Mutating an antibody Fv against a probable nicotinate-nucleotide adenylyltransferase

The target is a probable nicotinate-nucleotide adenylyltransferase, or possibly one domain of it: MTKRIGIFGGTFDPPHLMHLLIAEEALEACELDQVWFLPSYQPPHVQGKKAHTSAEQRAKMVQLAIESNDRFAVNFAEIERKGKSYTVDTFRELKEMYPDDHFYFILGADMVDDLPTWHQIEELCKLTSFIAFKRPGYPESHPDIADVRYIDMPKVDLSSSFLRERLKLGRSCRYFLSDAVINYIKERRLYED

Its binding site spans helices, strands and loops, mixing charged side chains with hydrophobic surface. The binder starts as this antibody Fv: VH: QVQLQQSGPELVKPGASVKISCKASGYTFTQSVINWVKQRPGQGLEWIGRIVPENGVTNYSEKFKGKATLTADKSSSTAYMHLSSLTSVDSAVYFCARINVLLSISSALDYWGQGTSVTVSS VL: DILLTQSPAILSVSPGERVSLSCRASQSIENYLHWYQQRTNGSPRPLIKYATQLLSGIPSRFSGSGSGTDFTLNINSVESEDIADYFCQQTYQLPSTFGAGTKLELK

A model of the two together, with the target as the first chain:
């Protein structure tokens, strides 16, 4: 049976409400069967920036965040390979395993203008379609090489950085994070520095 | 505990066929790609092919096309390899082994069955 | 098909010695090289994935190095339980292939 599968890449440090809302809106608006969260091994694009938790801890938090939704899953390929990992490599493997399924890469509107610069973007566009979630301050871009469908999101200014500061200060993150993620953070004493 | 339990030894005549089973337990069967590997006595390992149980997609080494047929039964969590038209060169131990699909398909084979000995004798 | 050449075919050692096993690919396979151990009458078990990553539960005396075409499995101080056959495998492209193996034996 052919499936329509969204692939949602990110650092997820920690995974939070807006990540779950983006995935759910992609399911509904684009009629996807599933969304697979794809935690990165290292944070993208920022020299000197590093995640506050290990890749394994971030993947575990995503698993906890999505465990009540059987239409969400976690894919560990980028974490397992380590080192350099390009999006096109992930999609080649996915099409090798699931040649009849259709893949949709989910990204923020802020990343769409950069698509033409991605490694082997021409091949990537043959392997996946693109879903962009709208962000305040970023106009809808439609680069010639990629078919990008935009989805609307509730306008909530929530970021992992905001939540990491709340956790450092010992403030409540209830309703920003799932209870399972909060409990994991407490048990492992994450974000206390 | 992840386990791959293979069917028992086969002693068969030339020209016969055998079907080897590989029953998975301790994990969700469709979250794997099942690979099959041949080992003749005193020799190395030969990759035969693989199957994705979720959708039945297979890949074979060219050497084993027409010799091996891979199938999977999701309801019994069992992968199968059918070997046809057996000759003495088919006498070997045959292993099933898996890759977790939540990892890269290019990862190592993390769990192996115990092996099934096939002996072809006249 | 990508040919993997392992050398030596047989390596005789005493306990405590440091050994290096070679696997050479006929073309670049980047880091898509995995190492397996197979004891007599046993199934193969993975030791190293992606050339250098030690699997959980494998003793730290094992290590892997290399990329491209030349790969090495090292055993820092051989123990009697390390007596086995060792195989490399590439997963860079189909068909996946194995080396012919190195037999590690006691002197």
């Amino acid at each position: 049976m052919t499936k329509r599968i969204g692939i949602f890449g990110g650092t997820f440090d920690p995974p939070h409400l807006m990540h779950l809302l983006i995935a759910e809106e992609a399911l509904e608006a684009c009629e996807l069967d599933q969304v697979w969260f794809l935690p990165s091994y290292q944070p993208p694009h920022v020299q000197g920036k590093k995640a506050h938790t290990s890749a394994e801890q971030r993947a575990k938090m995503v698993q906890l965040a999505i465990e009540s939704n059987d239409r969400f899953a976690v894919n560990f390929a980028e974490i397992e390979r380590k080192g350099k990992s390009y999006t096109v490599d992930t999609f080649r493997e996915l099409k090798e395993m699931y040649p009849d399924d259709h893949f949709y890469f989910i990204l923020g509107a802020d990343m769409v203008d950069d698509l033409p610069t991605w490694h082997q973007i021409e091949e990537l566009c043959k392997l996946t379609s693109f879903i962009a979630f709208k962000r305040p301050g970023y106009p809808e871009s439609h680069p010639d090489i990629a078919d990008v469908r935009y989805i609307d999101m509730p306008k909530v200014d929530l970021s992992s950085s905001f939540l990491r500061e709340r956790l450092k200060l010992g403030r409540s993150c209830r309703y920003f994070l799932s209870d399972a993620v909060i409990n994991y953070i407490k048990e492992r004493r994450l974000y206390e520095d | 505990q992840v386990q791959l339990q293979q069917s028992g030894p086969e002693l068969v005549k030339p020209g016969a066929s055998v079907k080897i089973s590989c029953k998975a337990s301790g994990y969700t069967f469709t979250q794997s790609v099942i690979n099959w590997v041949k080992q003749r006595p005193g020799q190395g390992l030969e990759w035969i092919g693989r199957i994705v149980p979720e959708n039945g997609v297979t890949n074979y080494s060219e050497k084993f096309k027409g010799k091996a047929t891979l199938t999977a039964d999701k309801s019994s969590s069992t992968a199968y390899m059918h070997l046809s038209s057996l000759t003495s060169v088919d006498s070997a131990v045959y292993f099933c082994a898996r890759i977790n699909v939540l990892l890269s398909i290019s990862s190592a084979l993390d769990y192996w069955g115990q092996g099934t000995s096939v002996t072809v004798s006249s | 098909d990508i040919l993997l050449t392992q050398s030596p075919a047989i390596l005789s050692v005493s306990p405590g010695e440091r050994v290096s096993l070679s696997c050479r690919a006929s073309q670049s396979i980047e880091n898509y090289l995995h190492w397996y151990q197979q004891r007599t009458n046993g199934s193969p078990r993975p030791l190293i994935k992606y050339a250098t990553q030690l699997l959980s539960g494998i003793p730290s005396r094992f290590s892997g190095s290399g990329s491209g075409t030349d790969f090495t499995l090292n055993i820092n101080s051989v123990e009697s339980e390390d007596i086995a056959d060792y195989f490399c495998q590439q997963t860079y492209q189909l068909p996946s292939t194995f080396g012919a193996g190195t037999k590690l034996e006691l002197k």

Binder residues carry H: for the heavy chain or L: for the light chain, and target residues have no prefix. Numbering runs sequentially along each chain. Every round mutates the reference, meaning the best design so far. All structures and outcomes here are computed rather than measured, so real binding may differ.

1. Q: H:S106D replaces a CDR-H3 serine that only grazes E93. Would the binder be expected to hold the target more firmly? A: No, far less firmly, and the starting design remains the reference. No reliable pose emerges. A likely cause is repulsion between the new aspartate and E93.

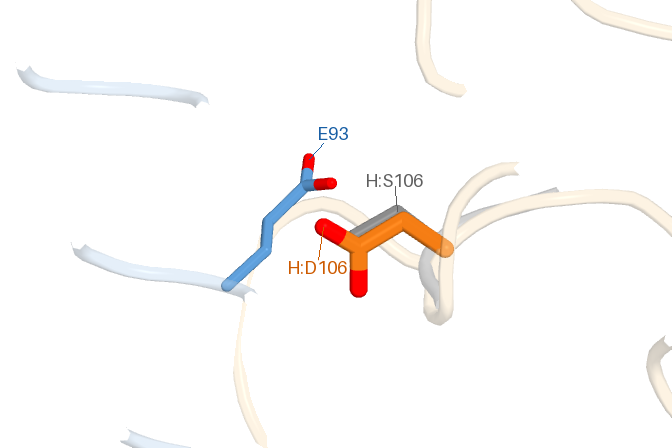
H:S106D is shown near E93, with the old side chain gray, the new one orange and target residues blue. The close-ups each come from a single predicted structure, whose polar contacts are dashed; the discussion ignores those that don't recur across predictions.

2. Q: In CDR-H3, H:S107 hydrogen-bonds to E80. True or false: H:S107N boosts predicted affinity. A: False; predicted affinity drops sharply, and the serine stays. The binder's placement becomes uncertain. Asparagine can also donate a hydrogen bond, but its longer amide may not fit where the small hydroxyl does.

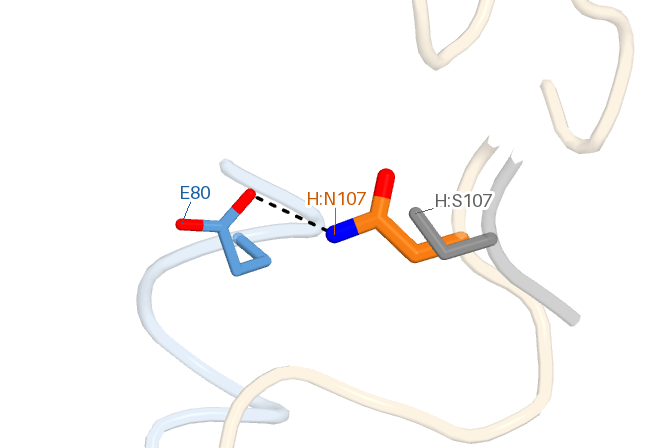
H:S107N is shown with the target's E80.

3. Q: H:V52L+H:I105A changes a CDR-H2 valine that brushes M97 and Y98, and a CDR-H3 isoleucine resting against E93 and M97. How does the variant compare with the reference? A: It is predicted to bind worse and is dropped. H:L52 packs against M97 and Y98, while H:A105 still meets E93 and M97 and adds a backbone hydrogen bond to E93. Elsewhere, L:Y32 hydrogen-bonds to R81 and L:L94 meets E96. These gains do not explain the decline; lost isoleucine bulk might, but neither mutation is tested alone.

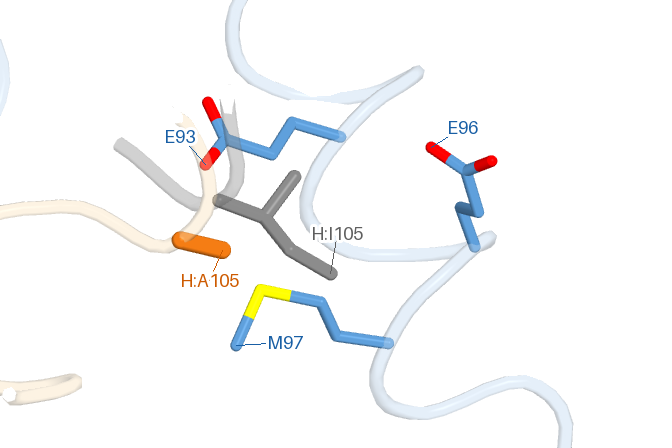
H:I105A is shown with E93, E96 and M97.

4. Q: H:L103D+H:S106T replaces a CDR-H3 leucine lying against E80 and the serine at the edge of E93. Up, down or flat: where does predicted binding go? A: Far down, so the reference stands. The complex cannot be modelled with confidence. Placing a carboxylate beside E80 is plausibly costly, although the threonine may contribute.

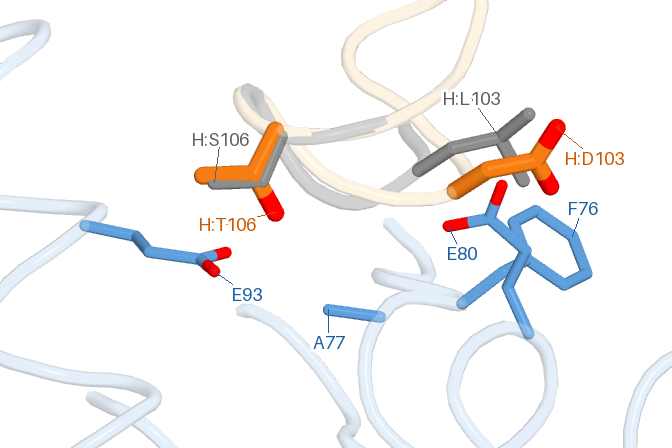
H:L103D+H:S106T is laid onto the earlier design's pose, beside F76, A77, E80 and E93.

5. Q: H:S106G+H:S107D removes the serines that skim E93 and hydrogen-bond to E80, respectively. Does this make a weaker binder? A: Yes, a much weaker one is predicted, and the pair is discarded. There is no dependable pose to inspect. Aspartate may repel E80, and glycine may loosen the loop, but their effects cannot be separated.

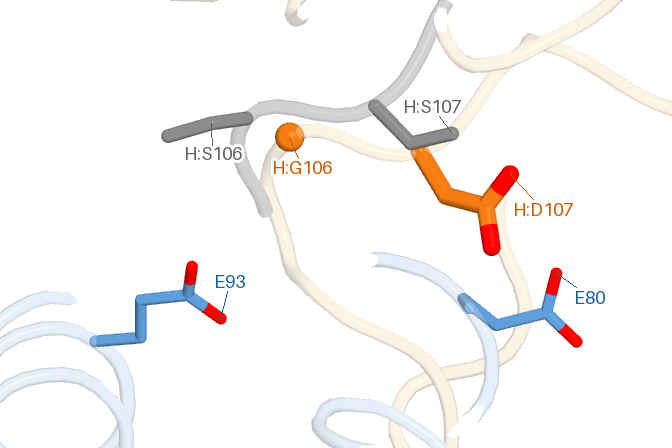
H:S106G+H:S107D is shown with E80 and E93.

6. Q: In CDR-H3, H:L102 leans on F76, and their backbones share a hydrogen bond. How would you rate H:L102F for binding? A: Beneficial, the prediction says, and this variant becomes the reference. H:F102 keeps the backbone bond and now packs against the strand residues W36, A73 and N75. The broad aromatic ring probably covers this partly hydrophobic surface better than leucine can.

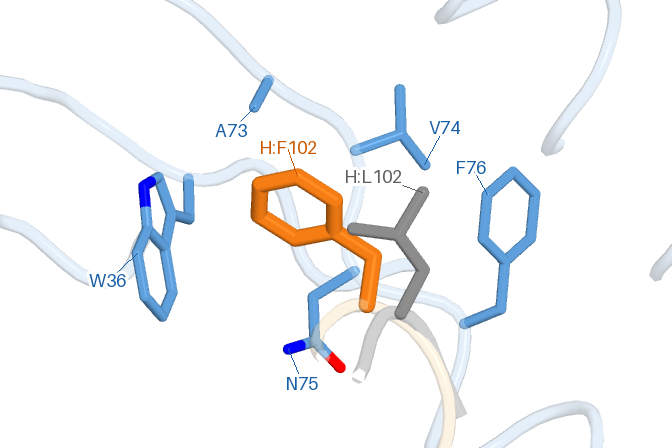
H:L102F is shown with W36, A73, V74, N75 and F76.

7. Q: In CDR-H3, H:S104 hydrogen-bonds to E93 and, through its backbone, to E80. With H:S104Y, would the binder grip more firmly? A: No, its modelled grip is far looser, and the serine is retained. No clear binding arrangement is found. A position tucked between two helical glutamates probably lacks room for a ring.

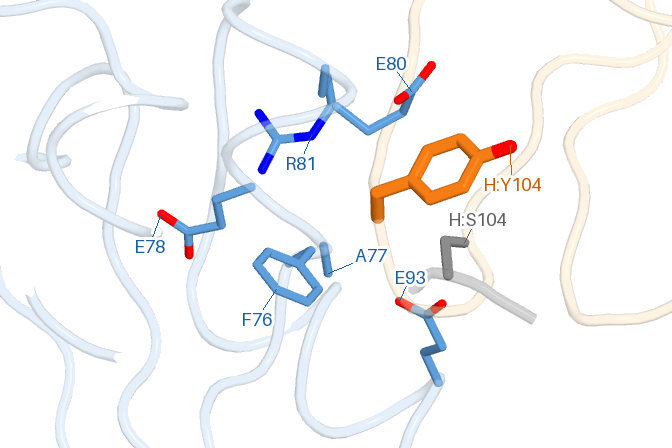
H:S104Y is shown among target residues including A77, E80, R81 and E93.

8. Q: H:S104F replaces the same serine linking E80 and E93. True or false: affinity is expected to rise. A: False; computed affinity falls steeply, leaving the reference unchanged. The pose is again unresolved. Both aromatics fare badly, which suggests that bulk, loss of the serine's bond to E93, or both are responsible.

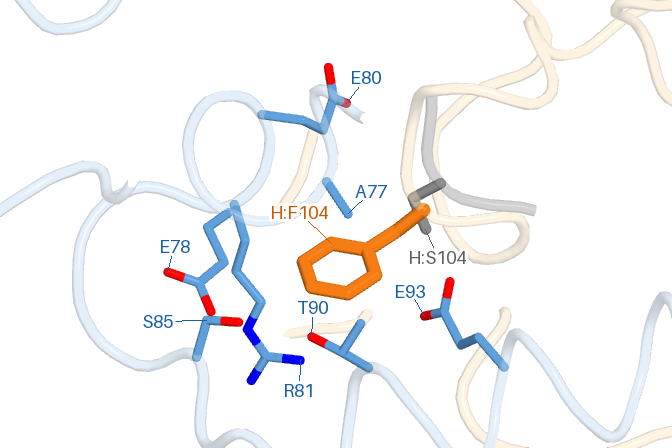
H:S104F is shown among target residues including A77, E80, T90 and E93.

9. Q: In CDR-L3, L:L94 makes only glancing contact with E96. Following L:L94R, how does binding compare with the reference? A: It is predicted to be comparable, and the mutation is not kept. The arginine forms a salt bridge with E96, and H:S104 gains packing against A77. However, packing is lost between H:E54 and Y98, H:V101 and M97, and H:F102 and N75. The gains and losses may simply cancel.

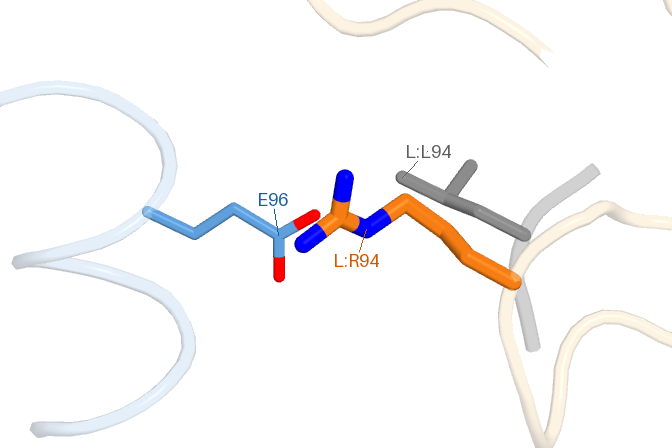
L:L94R is shown with the target's E96.

10. Q: H:F102M+L:Y50K replaces the ring against W36, A73 and N75, and a CDR-L2 tyrosine that both touches and hydrogen-bonds to E80. Is predicted binding up, down or flat? A: Down, by a wide margin, so neither mutation carries forward. The binder has no trustworthy placement. Lysine could complement E80 in principle, but trading two rigid rings for flexible chains may sacrifice too much packing. Either mutation could be responsible.

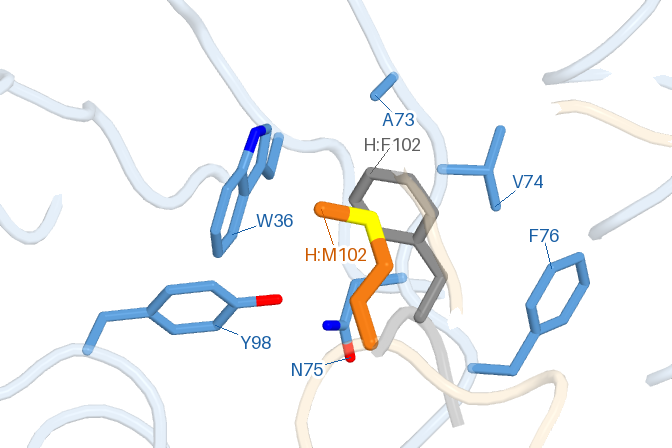
H:F102M is shown among target residues including W36, A73, N75 and F76.

11. Q: In CDR-H2, H:N55 hydrogen-bonds to the backbone of M97. Might H:N55Y weaken the binder? A: Yes, greatly, according to the prediction, and the asparagine stays. The tyrosine packs against M1, Y98, D100 and D101, and hydrogen-bonds to D101 and the backbone of M1. The bond to M97 is gone, and the new contacts apparently fail to make up for it.

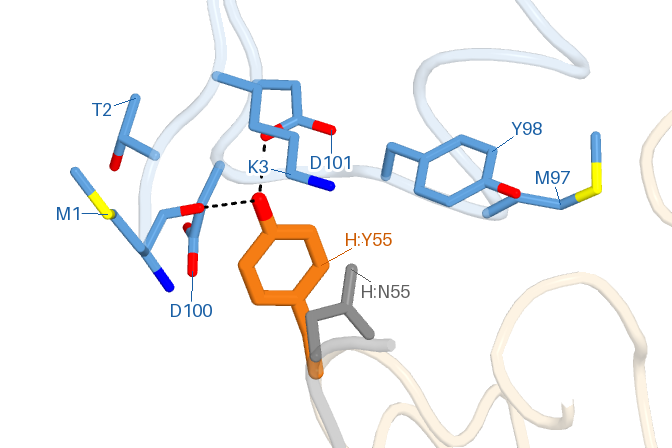
H:N55Y is shown among target residues including M1, M97, Y98 and D101.

12. Q: L:Y50F removes the hydroxyl from the tyrosine that rests on and hydrogen-bonds to E80. How does it rate as a change to binding? A: It is predicted to help, and it joins H:L102F in the reference. L:F50 lies against E80 and R81, while L:N31 gains a hydrogen bond to the backbone of R81. The hydroxyl seems dispensable, perhaps because E80 has other polar partners and the ring settles better without it.

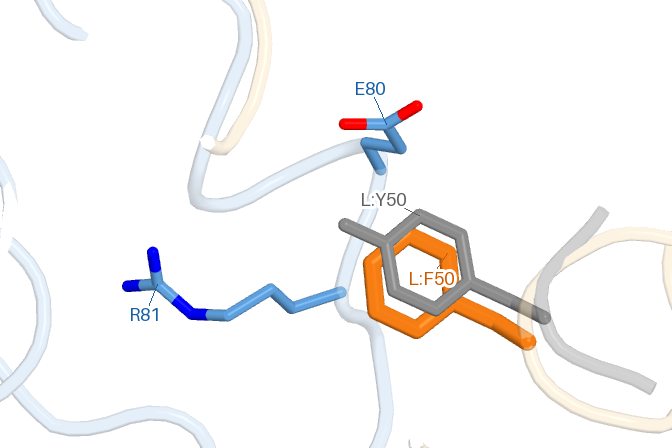
L:Y50F is shown with E80 and R81.

13. Q: H:V57L+H:S107D changes a CDR-H2 valine against P99 and the serine bonded to E80. Would this pair give a firmer hold? A: No, the expected hold is much weaker, and the pair is set aside. No convincing pose results. The leucine's part is unknown, but every variant replacing H:S107 fares badly, and aspartate would plausibly repel E80.

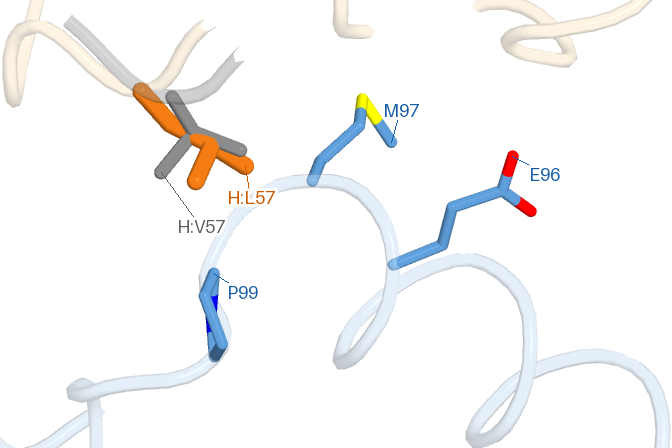
H:V57L is shown with E96, M97 and P99.

14. Q: In the reference, H:L103 packs against F76 and E80. True or false: H:L103I raises modelled affinity. A: False; modelled affinity declines, and the reference holds. Isoleucine touches the same residues and H:F102 gains contact with V74, but H:S104 loses its backbone hydrogen bond to E80. Branching closer to the backbone may nudge the loop out of position.

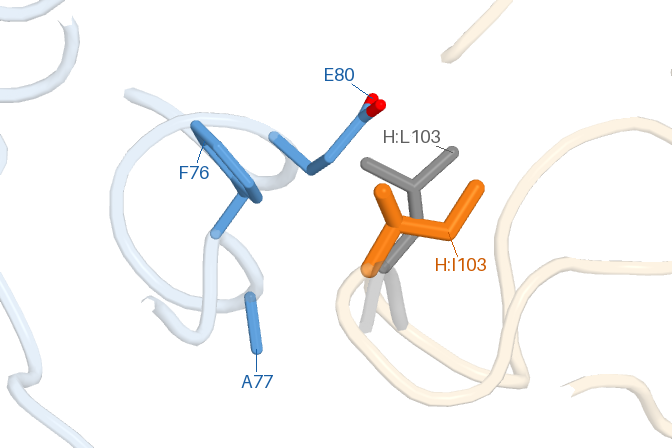
H:L103I is shown with F76, A77 and E80.

15. Q: H:N55L replaces the asparagine bonded to the backbone of M97. How does this binder measure up to the reference? A: It is computed to bind far worse and is rejected. Its position on the target is uncertain. Leucine is similar in size but has no hydrogen-bonding group in its side chain, suggesting that the amide matters here.

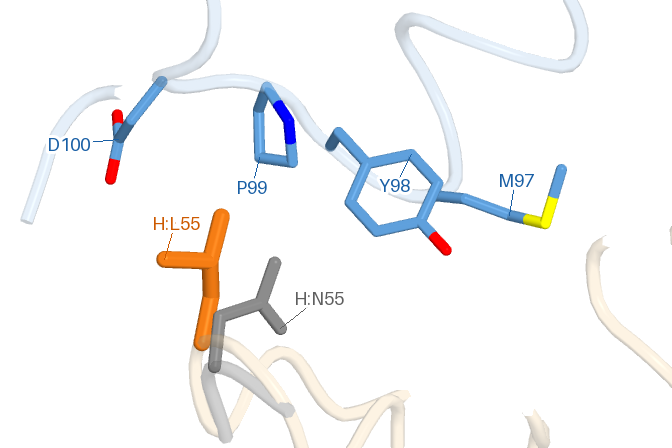
H:N55L is shown with M97, Y98, P99 and D100.

16. Q: H:L103F+H:S106R changes the leucine against F76 and E80, and the serine that scarcely reaches E93. Does predicted binding move up, move down or stay flat? A: Up, and both mutations enter the reference. H:F103 keeps the contacts with F76 and E80, while H:R106 lies along E93 and forms salt bridges with E93 and E96. Charge complementarity is a plausible reason, consistent with aspartate's poor showing in round 1, but neither mutation is isolated and the larger ring may also help.

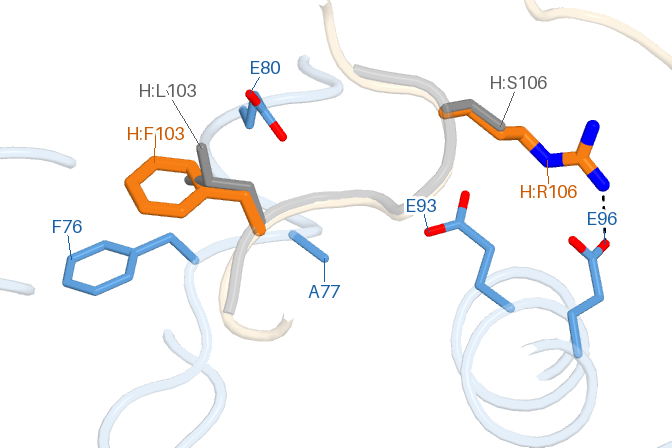
H:L103F+H:S106R is shown with F76, A77, E80, E93 and E96.

17. Q: H:N55Y is applied to the updated reference, where the asparagine still bonds to the backbone of M97. Is the resulting binder weaker? A: Yes, it is predicted to be weaker and is not adopted. The tyrosine packs against Y98 and D101 and hydrogen-bonds to D101 and the backbone of M1. The setback is milder than in round 11, but losing the M97 bond again seems the likely cost.

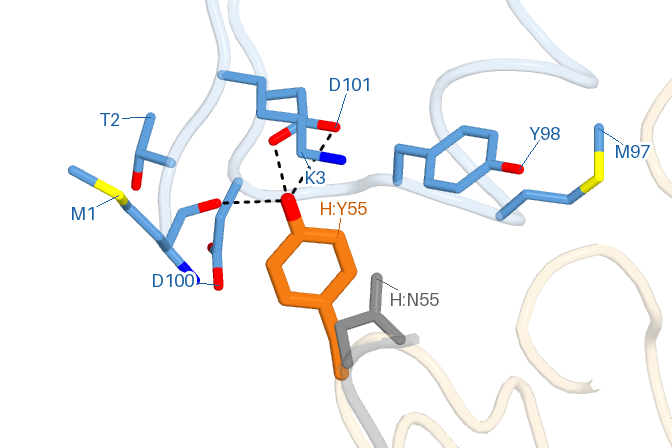
H:N55Y is shown with target residues including M1, M97, Y98 and D101.

The best design overall carries H:L102F+H:L103F+H:S106R+L:Y50F. It has a confidently modelled interface and is predicted to bind far better than the start. Its sequence is: VH: QVQLQQSGPELVKPGASVKISCKASGYTFTQSVINWVKQRPGQGLEWIGRIVPENGVTNYSEKFKGKATLTADKSSSTAYMHLSSLTSVDSAVYFCARINVFFSIRSALDYWGQGTSVTVSS VL: DILLTQSPAILSVSPGERVSLSCRASQSIENYLHWYQQRTNGSPRPLIKFATQLLSGIPSRFSGSGSGTDFTLNINSVESEDIADYFCQQTYQLPSTFGAGTKLELK

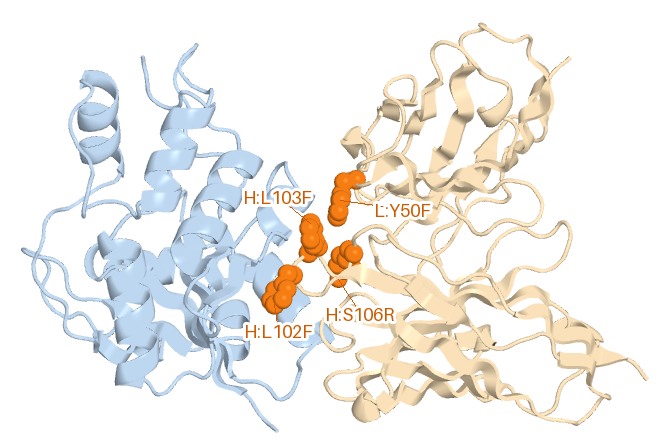
The whole final complex is shown with the target pale blue, the binder pale orange and side chains that differ from the start as orange spheres.

For this target, the predictions favor an interface centred on CDR-H3, with aromatic packing beside polar groups suited to glutamates. Phenylalanine at H:102 covers W36 and A73 while its backbone bonds to F76. Phenylalanine at H:103 and arginine at H:106 are favored as a pair, the first against F76 and E80, the second bridging E93 and E96. Small serines suit H:104 and H:107, where they bond to E93 and E80. H:I105 supplies hydrophobic bulk against M97, though its value is not tested separately.

Around that loop, the predictions prefer phenylalanine at L:50 against E80 and asparagine at H:55 for the backbone of M97. Salt bridges from H:R50 to E96, H:E54 to K3 and L:K49 to E80 appear in both the starting and final designs, but no round mutates these residues.

The predictions argue against acidic residues near E80 and E93, rings at H:104, isoleucine at H:103, and the replacements tried for H:S107 and H:N55. Extra contacts alone do not ensure better predicted binding, especially when existing ones are lost in exchange.